# Side-chain swaps in a minibinder against YceD

The target, large ribosomal RNA subunit accumulation protein YceD from Tepidiphilus: MSQNVIVSDPLAFARDAASLSGEFGSAELPRLAASSLELGAVRWHVSGLRLEDGRAALEVSAQGVAVLRCERCLEPMDWVFAVARRLSLYRADELIPDEELEDESCDAIHFAGTIDVASLVEDEILLELPVFARHEVCEPPGPWEAGEKPSPFAVLAQLKRS

The starting design, a 91-residue minibinder: NEEEARRKRFIKRLLKRFIKLIKEIIELLSPEDDDEEERKRRKRHAAEALQKIEDKFKKLIKESDDDDPDIKDLFNKLQDLFREAYDLLDQ

The two are predicted to dock like this:
Amino acid sequence: MSQNVIVSDPLAFARDAASLSGEFGSAELPRLAASSLELGAVRWHVSGLRLEDGRAALEVSAQGVAVLRCERCLEPMDWVFAVARRLSLYRADELIPDEELEDESCDAIHFAGTIDVASLVEDEILLELPVFARHEVCEPPGPWEAGEKPSPFAVLAQLKRS
Amino acid sequence: NEEEARRKRFIKRLLKRFIKLIKEIIELLSPEDDDEEERKRRKRHAAEALQKIEDKFKKLIKESDDDDPDIKDLFNKLQDLFREAYDLLDQ
């Protein structure tokens, strides 16, 4: 069953410090589902807040497991994800200031009257999708018989968590 | 329109993620290696990661509106970072 979860008034949602939570699957997250071999249930939470400068914002979190194809060995691999992001809200006709590039803890997004929660959650997960998905330890297929080596992607994934 | 503005914002955020990843790769190519074989392994893995980021970047730009000045600025920053990272790989 596909769910349609909408924040109909994002500025009021932020002003009132409202929150919503739930679970999505492949039906609600078609871009993420298309990027994976399988997609488990995605638990999500969205809450509103005001930033120090008064700007309306959302805090978005989501966690779950997607099965990806390892780009080294070509076998399935689990991608356990837990994303959390603070998003400042701009109307579609507002200019987002360049200084938002300096704030690594908060990104800016446009909205057009309402916010589709599934699309919002999906964007945040897709932004964290591994560029080069690999098991920490695996071998390439074919004639390569060498032993397993640590992957630089495992190091990069640890750095992303900091 | 609103959907196009959202797409442009997603693309800008993805490009900023690529910038961050390449900067992290540049840091991993630190000249403080004690072991030449370990340095060769790190360089090989860094080259694979950079190629994958570059392939995704080129596909994204081809499929995206390339007239946005913020996207062009991020594109130029990415090209400079790719050059820096590849220069480090050649050392």

Let's get our bearings at the site. The binder's first helix lies across the target's Asp123, Glu124, Leu126, Leu127 and Glu128, a helical stretch mixing acidic and greasy side chains, and reaches Asp107 and Ile109 on a strand. Its second helix meets the target's loop residues Glu71, Val131, Phe132 and Arg134.

Every structure and every change in binding we discuss comes from computation, and none has been checked by experiment.

## R13L

We begin in the binder's first helix. Arg13 forms salt bridges with the target's Asp107 and Glu124 and rests on Leu127, although it also sits near the like-charged Arg85. This mutant's predicted grip on the target is far looser than before, and no reliable binding pose emerges. Leucine is shorter and uncharged, so the likely cost is the salt bridges.

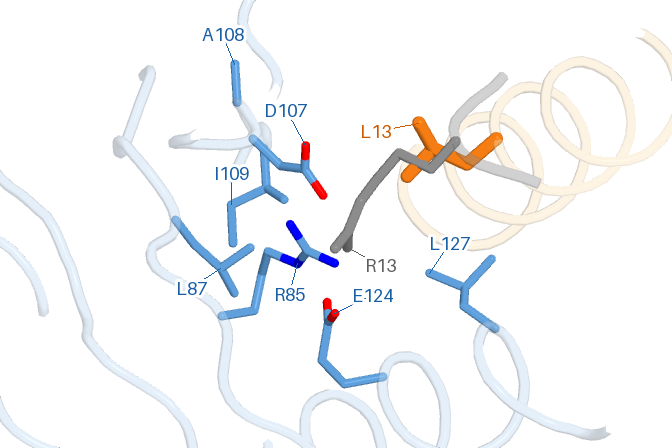
R13L near the target's Arg85, Asp107, Glu124 and Leu127, with the old side chain in gray, the new one in orange and target residues in blue. Here and below, any dashes link polar atoms that lie close in one sampled model; only those that persist from model to model count as bonds in the text.

## D70N

Asp70, in the binder's third helix, has no steady contact with the target. Per the model, D70N probably does not alter affinity. Asn70 makes no lasting contact either, though the binder's Glu48 now leans on the target's Phe132. Removing a charge that touches nothing seems to matter little.

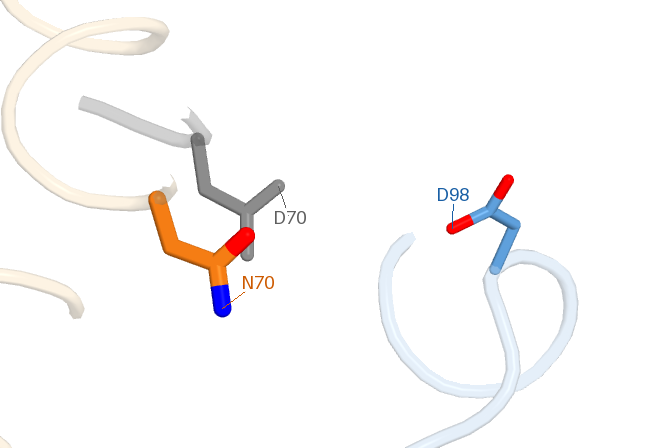
D70N, shown with the target's Asp98.

## R9K

Back in the first helix, Arg9 lies against the target's Ile109. R9K is worth a look, because it is predicted to impair binding severely, leaving no dependable pose. Lysine keeps the charge, so arginine's reach or its flat, hydrogen-bonding guanidinium group may be what counts. The contact with Ile109 alone hardly explains so large a loss.

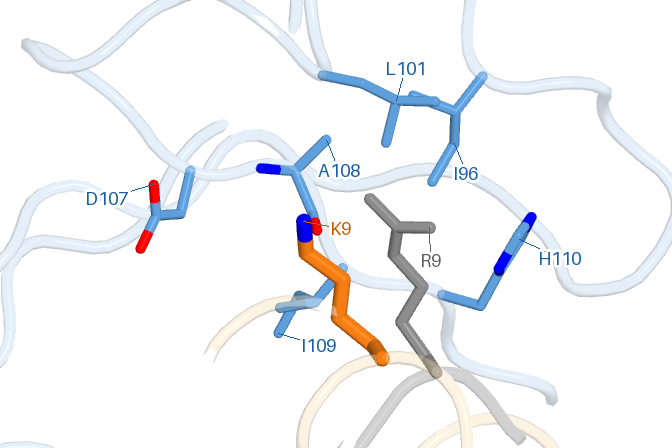
R9K beside the target's Ile96, Ala108, Ile109 and His110.

## K52L

In the binder's second helix, Lys52 pairs with the target's Glu71 and lies along Phe132. After K52L, the predicted affinity is about the same. Leu52 gives up the salt bridge but still touches Phe132, and the binder's Arg6 settles against the target's Asp123. The charge at position 52 appears dispensable.

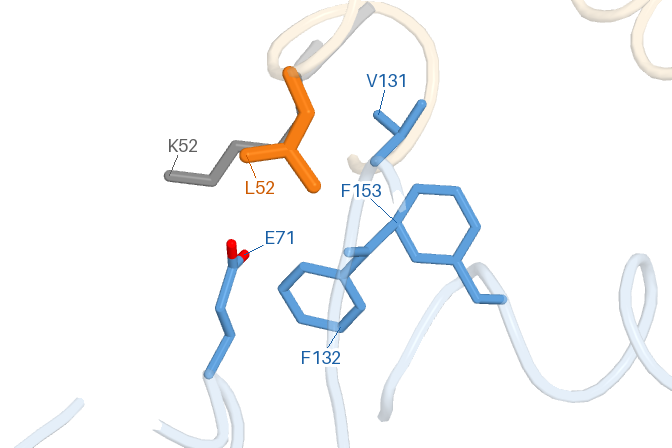
K52L with the target's Glu71, Val131 and Phe132.

## R13Y + F18Y + H45Y + K52Y

Now four binder residues become tyrosine. We have met Arg13 and Lys52 with their salt bridges; Phe18 grazes the target's Val131, and His45 rests on Pro152. This mutant's computed grip is looser than before, and its placement is uncertain. Losing Arg13 is a plausible cause, but we cannot separate the four swaps.

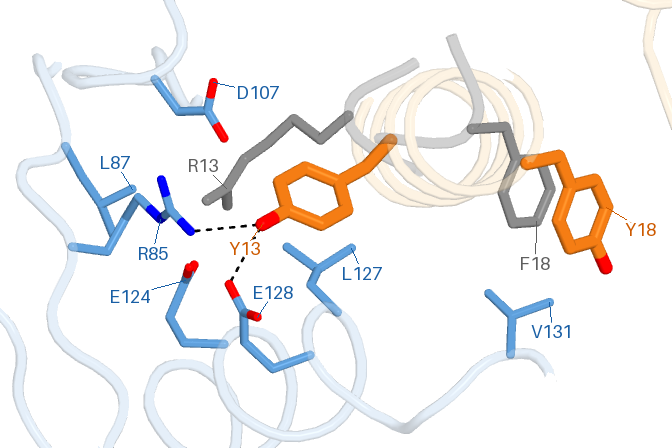
R13Y + F18Y among the target's Asp107, Glu124, Leu127 and Val131.

## R17E

The binder's Arg17 hydrogen-bonds to the backbone of the target's Leu127 and Leu129, and lies against Leu127 and Glu128. Per the model, R17E probably lowers affinity a great deal, with no trustworthy pose left. Glutamate cannot donate those hydrogen bonds, and it brings a negative charge next to Glu128; both probably hurt.

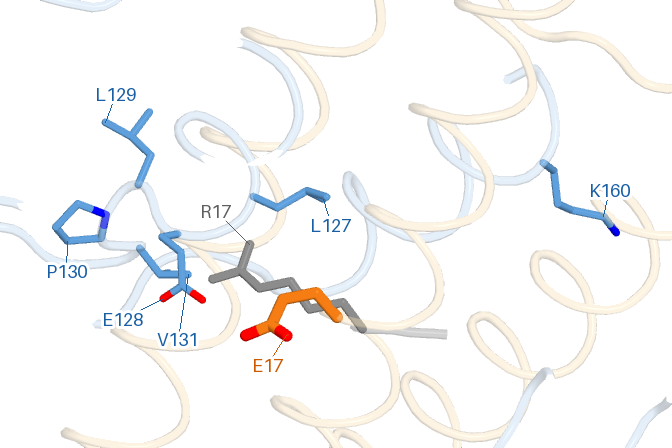
R17E next to the target's Leu127, Glu128 and Leu129.

## K52R

We return to the binder's Lys52 and its partners on the target, Glu71 and Phe132. K52R merits a look, because it is predicted to leave binding about where it was. Arginine keeps both the salt bridge and the contact with the ring. Lysine, leucine and arginine all offer Phe132 some hydrocarbon, which may be all it needs.

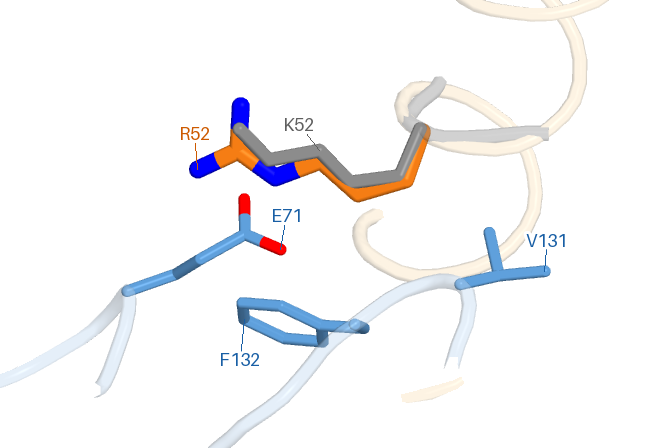
K52R facing the target's Glu71 and Phe132.

## A5V + F10L + L14D + L28M

These swaps all fall in the binder's first helix. Phe10 sits on the target's Asp123, Leu126 and Leu127, and Leu14 also covers Leu127, while Ala5 and Leu28 have no regular partner. After the swaps, the predicted affinity is much lower, and the binder finds no convincing position. Shrinking Phe10 and putting a charge against Leu127 could each spoil this hydrophobic patch, though neither is tested alone.

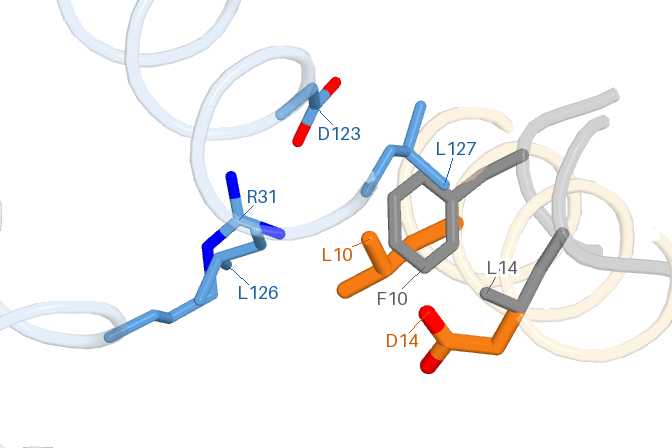
F10L + L14D over the target's Asp123, Leu126 and Leu127.

## D73Y

Asp73, in the binder's third helix, makes no lasting contact with the target. The D73Y mutant's modelled grip is tighter than before, and it becomes the best design so far. Tyr73 lies against the target's Asp98 and Glu102 and hydrogen-bonds to Glu102. The pose shifts: the binder's Lys16 gains contacts with Glu102 and Asp103, while its Arg6 loses a salt bridge to Asp123. A long, neutral hydrogen-bond donor probably suits this acidic stretch better than a short acid does.

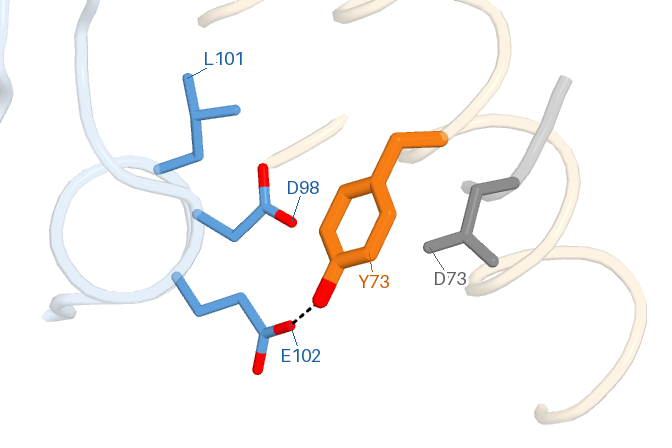
D73Y by the target's Asp98, Leu101 and Glu102.

## K16E + E48Q + D70E + L74I

The binder's Lys16 now forms a salt bridge with the target's Asp107 and hydrogen-bonds to the backbone of Glu100, Asp103 and Cys106. Its Asp70 touches Leu101, Leu74 just brushes that residue, and Glu48 skims Phe132 and Arg134. Per the model, these swaps probably lower affinity sharply, and no pose is credible. Reversing Lys16's charge among so many acids is the obvious suspect, but the other swaps may contribute.

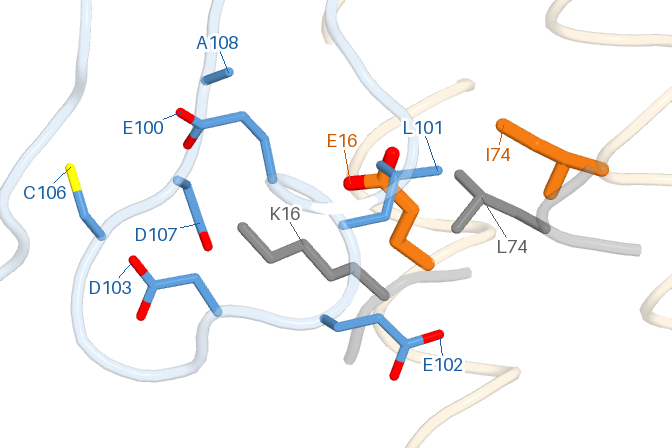
K16E + L74I with the target's Glu100, Leu101, Asp103, Cys106 and Asp107.

## R17K

In the best design so far, Arg17 rests on the target's Leu127 and hydrogen-bonds to its backbone. R17K is worth a look, because it doesn't appreciably move predicted binding. Lys17 keeps both interactions and also reaches the backbone of Leu129. In this pose, either positively charged donor seems able to do the job.

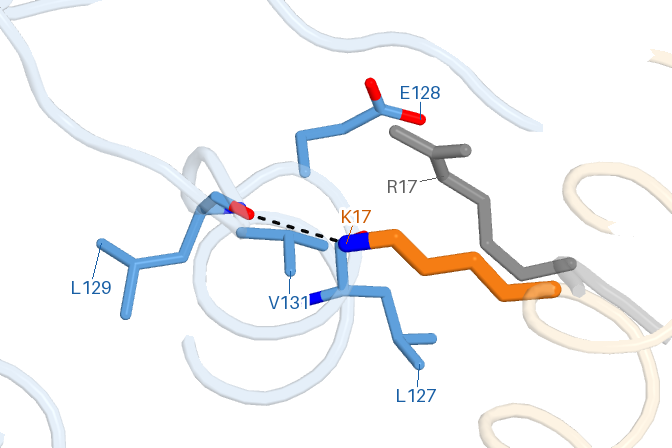
R17K against the target's Leu127, Glu128 and Leu129.

## R9L + R13M + Q51N + Y73F

Here the binder's Arg9 touches the target's His110, Arg13 bridges to Asp107 and Glu124, and Tyr73 hydrogen-bonds to Glu102; Gln51 has no steady partner. After these swaps, the expected affinity is far lower, with no well-defined complex. Losing both arginines fits what we have seen, and phenylalanine lacks tyrosine's hydroxyl, but we cannot divide up the blame.

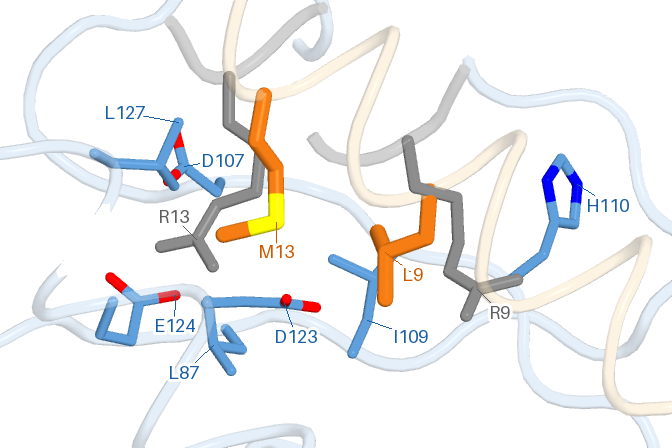
R9L + R13M near the target's Asp107, His110, Glu124 and Leu127.

## D70Q

With Tyr73 in place, the binder's Asp70 lies against the target's Leu101. The D70Q mutant's predicted grip is tighter than before, making it the best design so far. Gln70 keeps that contact and hydrogen-bonds to Asp98 and the backbone of Ile96. The pose shifts again: the binder's Arg9 meets Ile96, Glu2 meets Ala112 and Arg6 regains Asp123, while Lys16 gives up some contacts.

Why did asparagine do nothing here? Glutamine's extra length may bring the amide within reach, but asparagine was tried before Tyr73 changed the pose, so the comparison is imperfect.

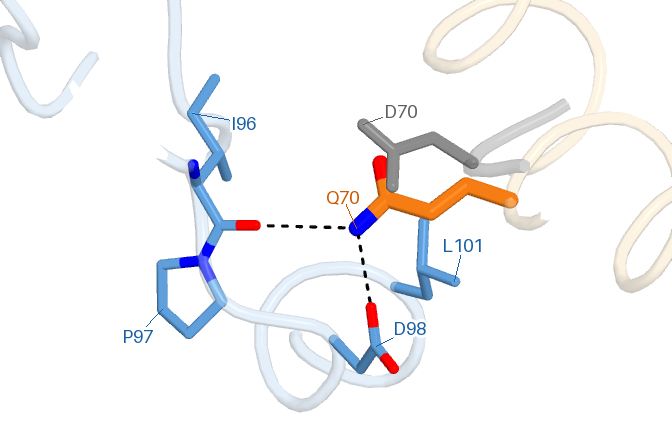
D70Q alongside the target's Ile96, Asp98 and Leu101.

## R13L, revisited

The binder now carries Tyr73 and Gln70. Its Arg13 still bridges to the target's Asp107 and Glu124, and touches Ile109 and Leu127. Per the model, R13L probably lowers affinity steeply. This time we have a pose to inspect, though a shifted one. Leu13 touches Asp107 and Leu127 without any salt bridge, the binder's Arg9 lets go of Ile96 and Glu100, and Lys16 loses its hydrogen bond to Glu100. Arg13 seems to hold its neighbours in position too.

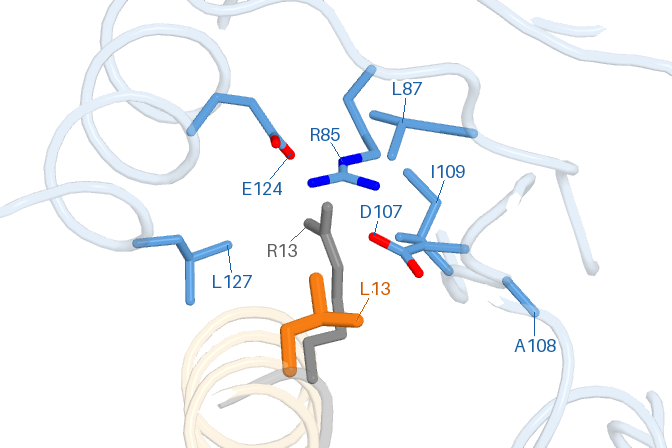
R13L with the target's Asp107, Ile109, Glu124 and Leu127.

## K20R

Farther along the binder's first helix, Lys20 has no consistent contact with the target. K20R deserves a look, because it leaves computed binding essentially unchanged. Arg20 reaches the target's Glu104, and the binder's Lys23 forms a salt bridge there. But Arg20 also approaches the positive Arg85, and the binder's Glu2 leaves Ala112, so gains and losses may cancel.

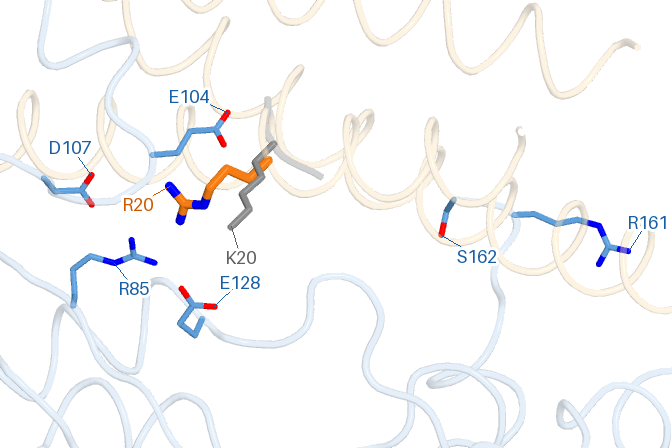
K20R near the target's Arg85 and Glu104.

## R9Y

By now the binder's Arg9 lies on the target's Ile96, Ala108 and Ile109 and forms a salt bridge with Glu100. After R9Y, the predicted affinity is much lower. Tyr9 keeps Ile96 and Ala108 but loses the rest; the binder's Arg13 also slips off Ile109, and Leu74 off Leu101. Lysine kept the charge and tyrosine offers a flat group, yet neither substitutes, which suggests this position needs arginine's combination of the two.

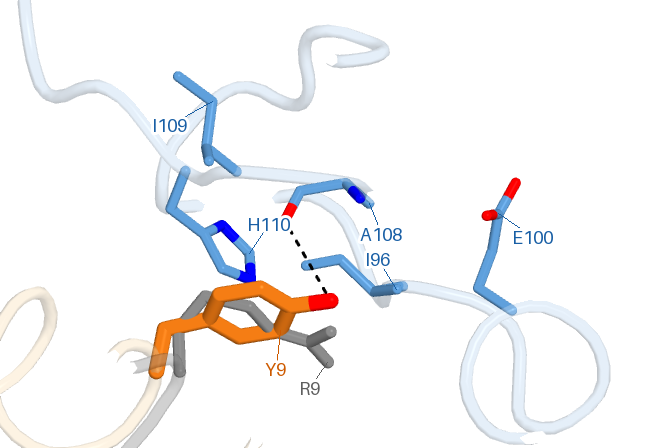
R9Y among the target's Ile96, Glu100, Ala108 and Ile109.

## L21K + E24V + A46G + A49Y

In the binder's first helix, Leu21 grazes the target's Val131 and Lys160, and Glu24 grazes Lys160. In the second, Ala46 has no steady contact and Ala49 only brushes Phe132 and Leu156. This mutant's predicted grip is tighter than before, so it becomes the best design so far.

Lys21 lies on Val131 and Tyr49 on Phe132, while Val24 and Gly46 make no lasting contact. The binder's Arg17 trades its backbone bond to Leu127 for a salt bridge with Asp107, and Glu48 loses its bridge to Arg134. Fuller coverage of Val131 and Phe132 may explain the gain, but no single swap can take the credit.

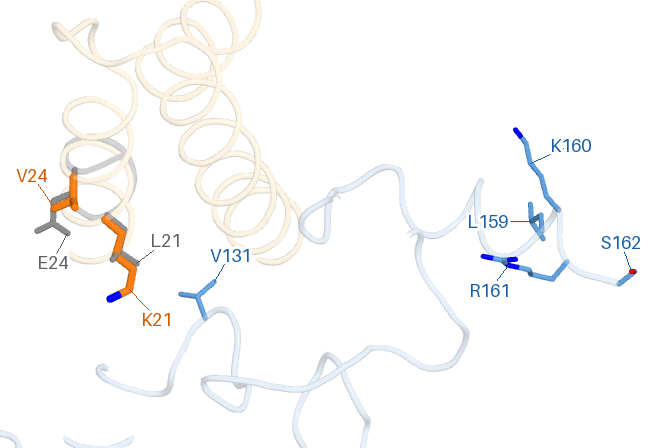
L21K + E24V near the target's Val131 and Lys160.

## R17K, revisited

The binder's Arg17 now bridges to both Asp107 and Glu128 on the target, and rests on Leu127, with Arg85 nearby. Per the model, R17K probably lowers affinity. Lys17 holds Glu128 but loses Asp107 and Leu127, and a new hydrogen bond from the binder's His45 to the target's Arg134 does not make up for it. Lysine could manage the earlier backbone bonding, but spanning two acids apparently takes arginine's broader head.

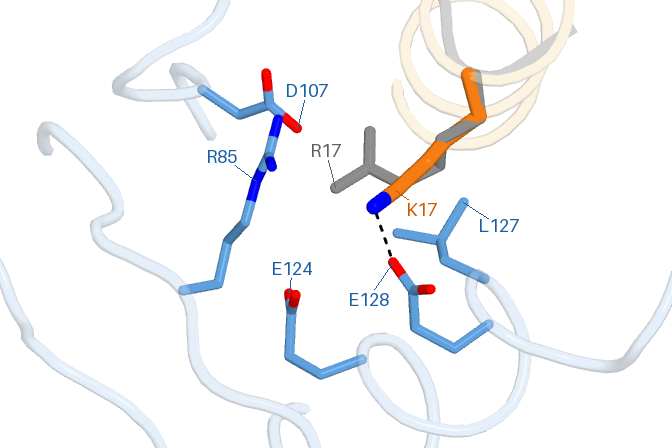
R17K with the target's Arg85, Asp107, Leu127 and Glu128.

## The design and its target

The best design overall carries L21K + E24V + A46G + A49Y + D70Q + D73Y. It is predicted to bind far better than the starting design, with a confidently modelled interface.

Its sequence: NEEEARRKRFIKRLLKRFIKKIKVIIELLSPEDDDEEERKRRKRHGAEYLQKIEDKFKKLIKESDDDDPQIKYLFNKLQDLFREAYDLLDQ

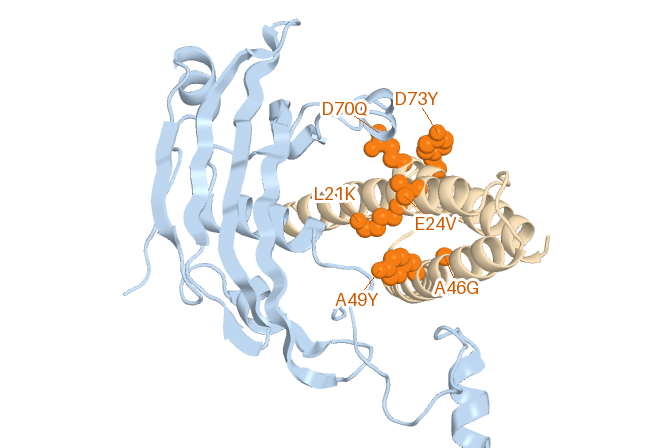
The whole final complex, with the target in pale blue, the binder in pale orange and the side chains that differ from the start as orange spheres.

So what does this target want? The predictions favor a positively charged face on the binder's first helix, with Arg9, Arg13, Lys16 and Arg17 meeting the target's Glu100, Asp107, Glu124 and Glu128. Positions 9 and 13 fare worse with every replacement tried, and position 17 prefers arginine once it spans two acids. Beside them, the binder's Phe10 and Leu14 cover the target's Leu126 and Leu127 and are probably best kept hydrophobic.

On the third helix, the predictions favor neutral hydrogen-bond donors with some reach: Gln70 and Tyr73, facing the target's Ile96, Asp98 and Glu102. Around the target's Val131 and Phe132, they favor side chains that supply packing surface, such as the binder's Lys21 and Tyr49, though those two are only tested as part of a group. Position 52 accepts lysine, arginine or leucine.

The predictions argue against putting acids on the binder's basic face or its hydrophobic patch, against trading its central arginines for uncharged residues, and against assuming that lysine can stand in for arginine.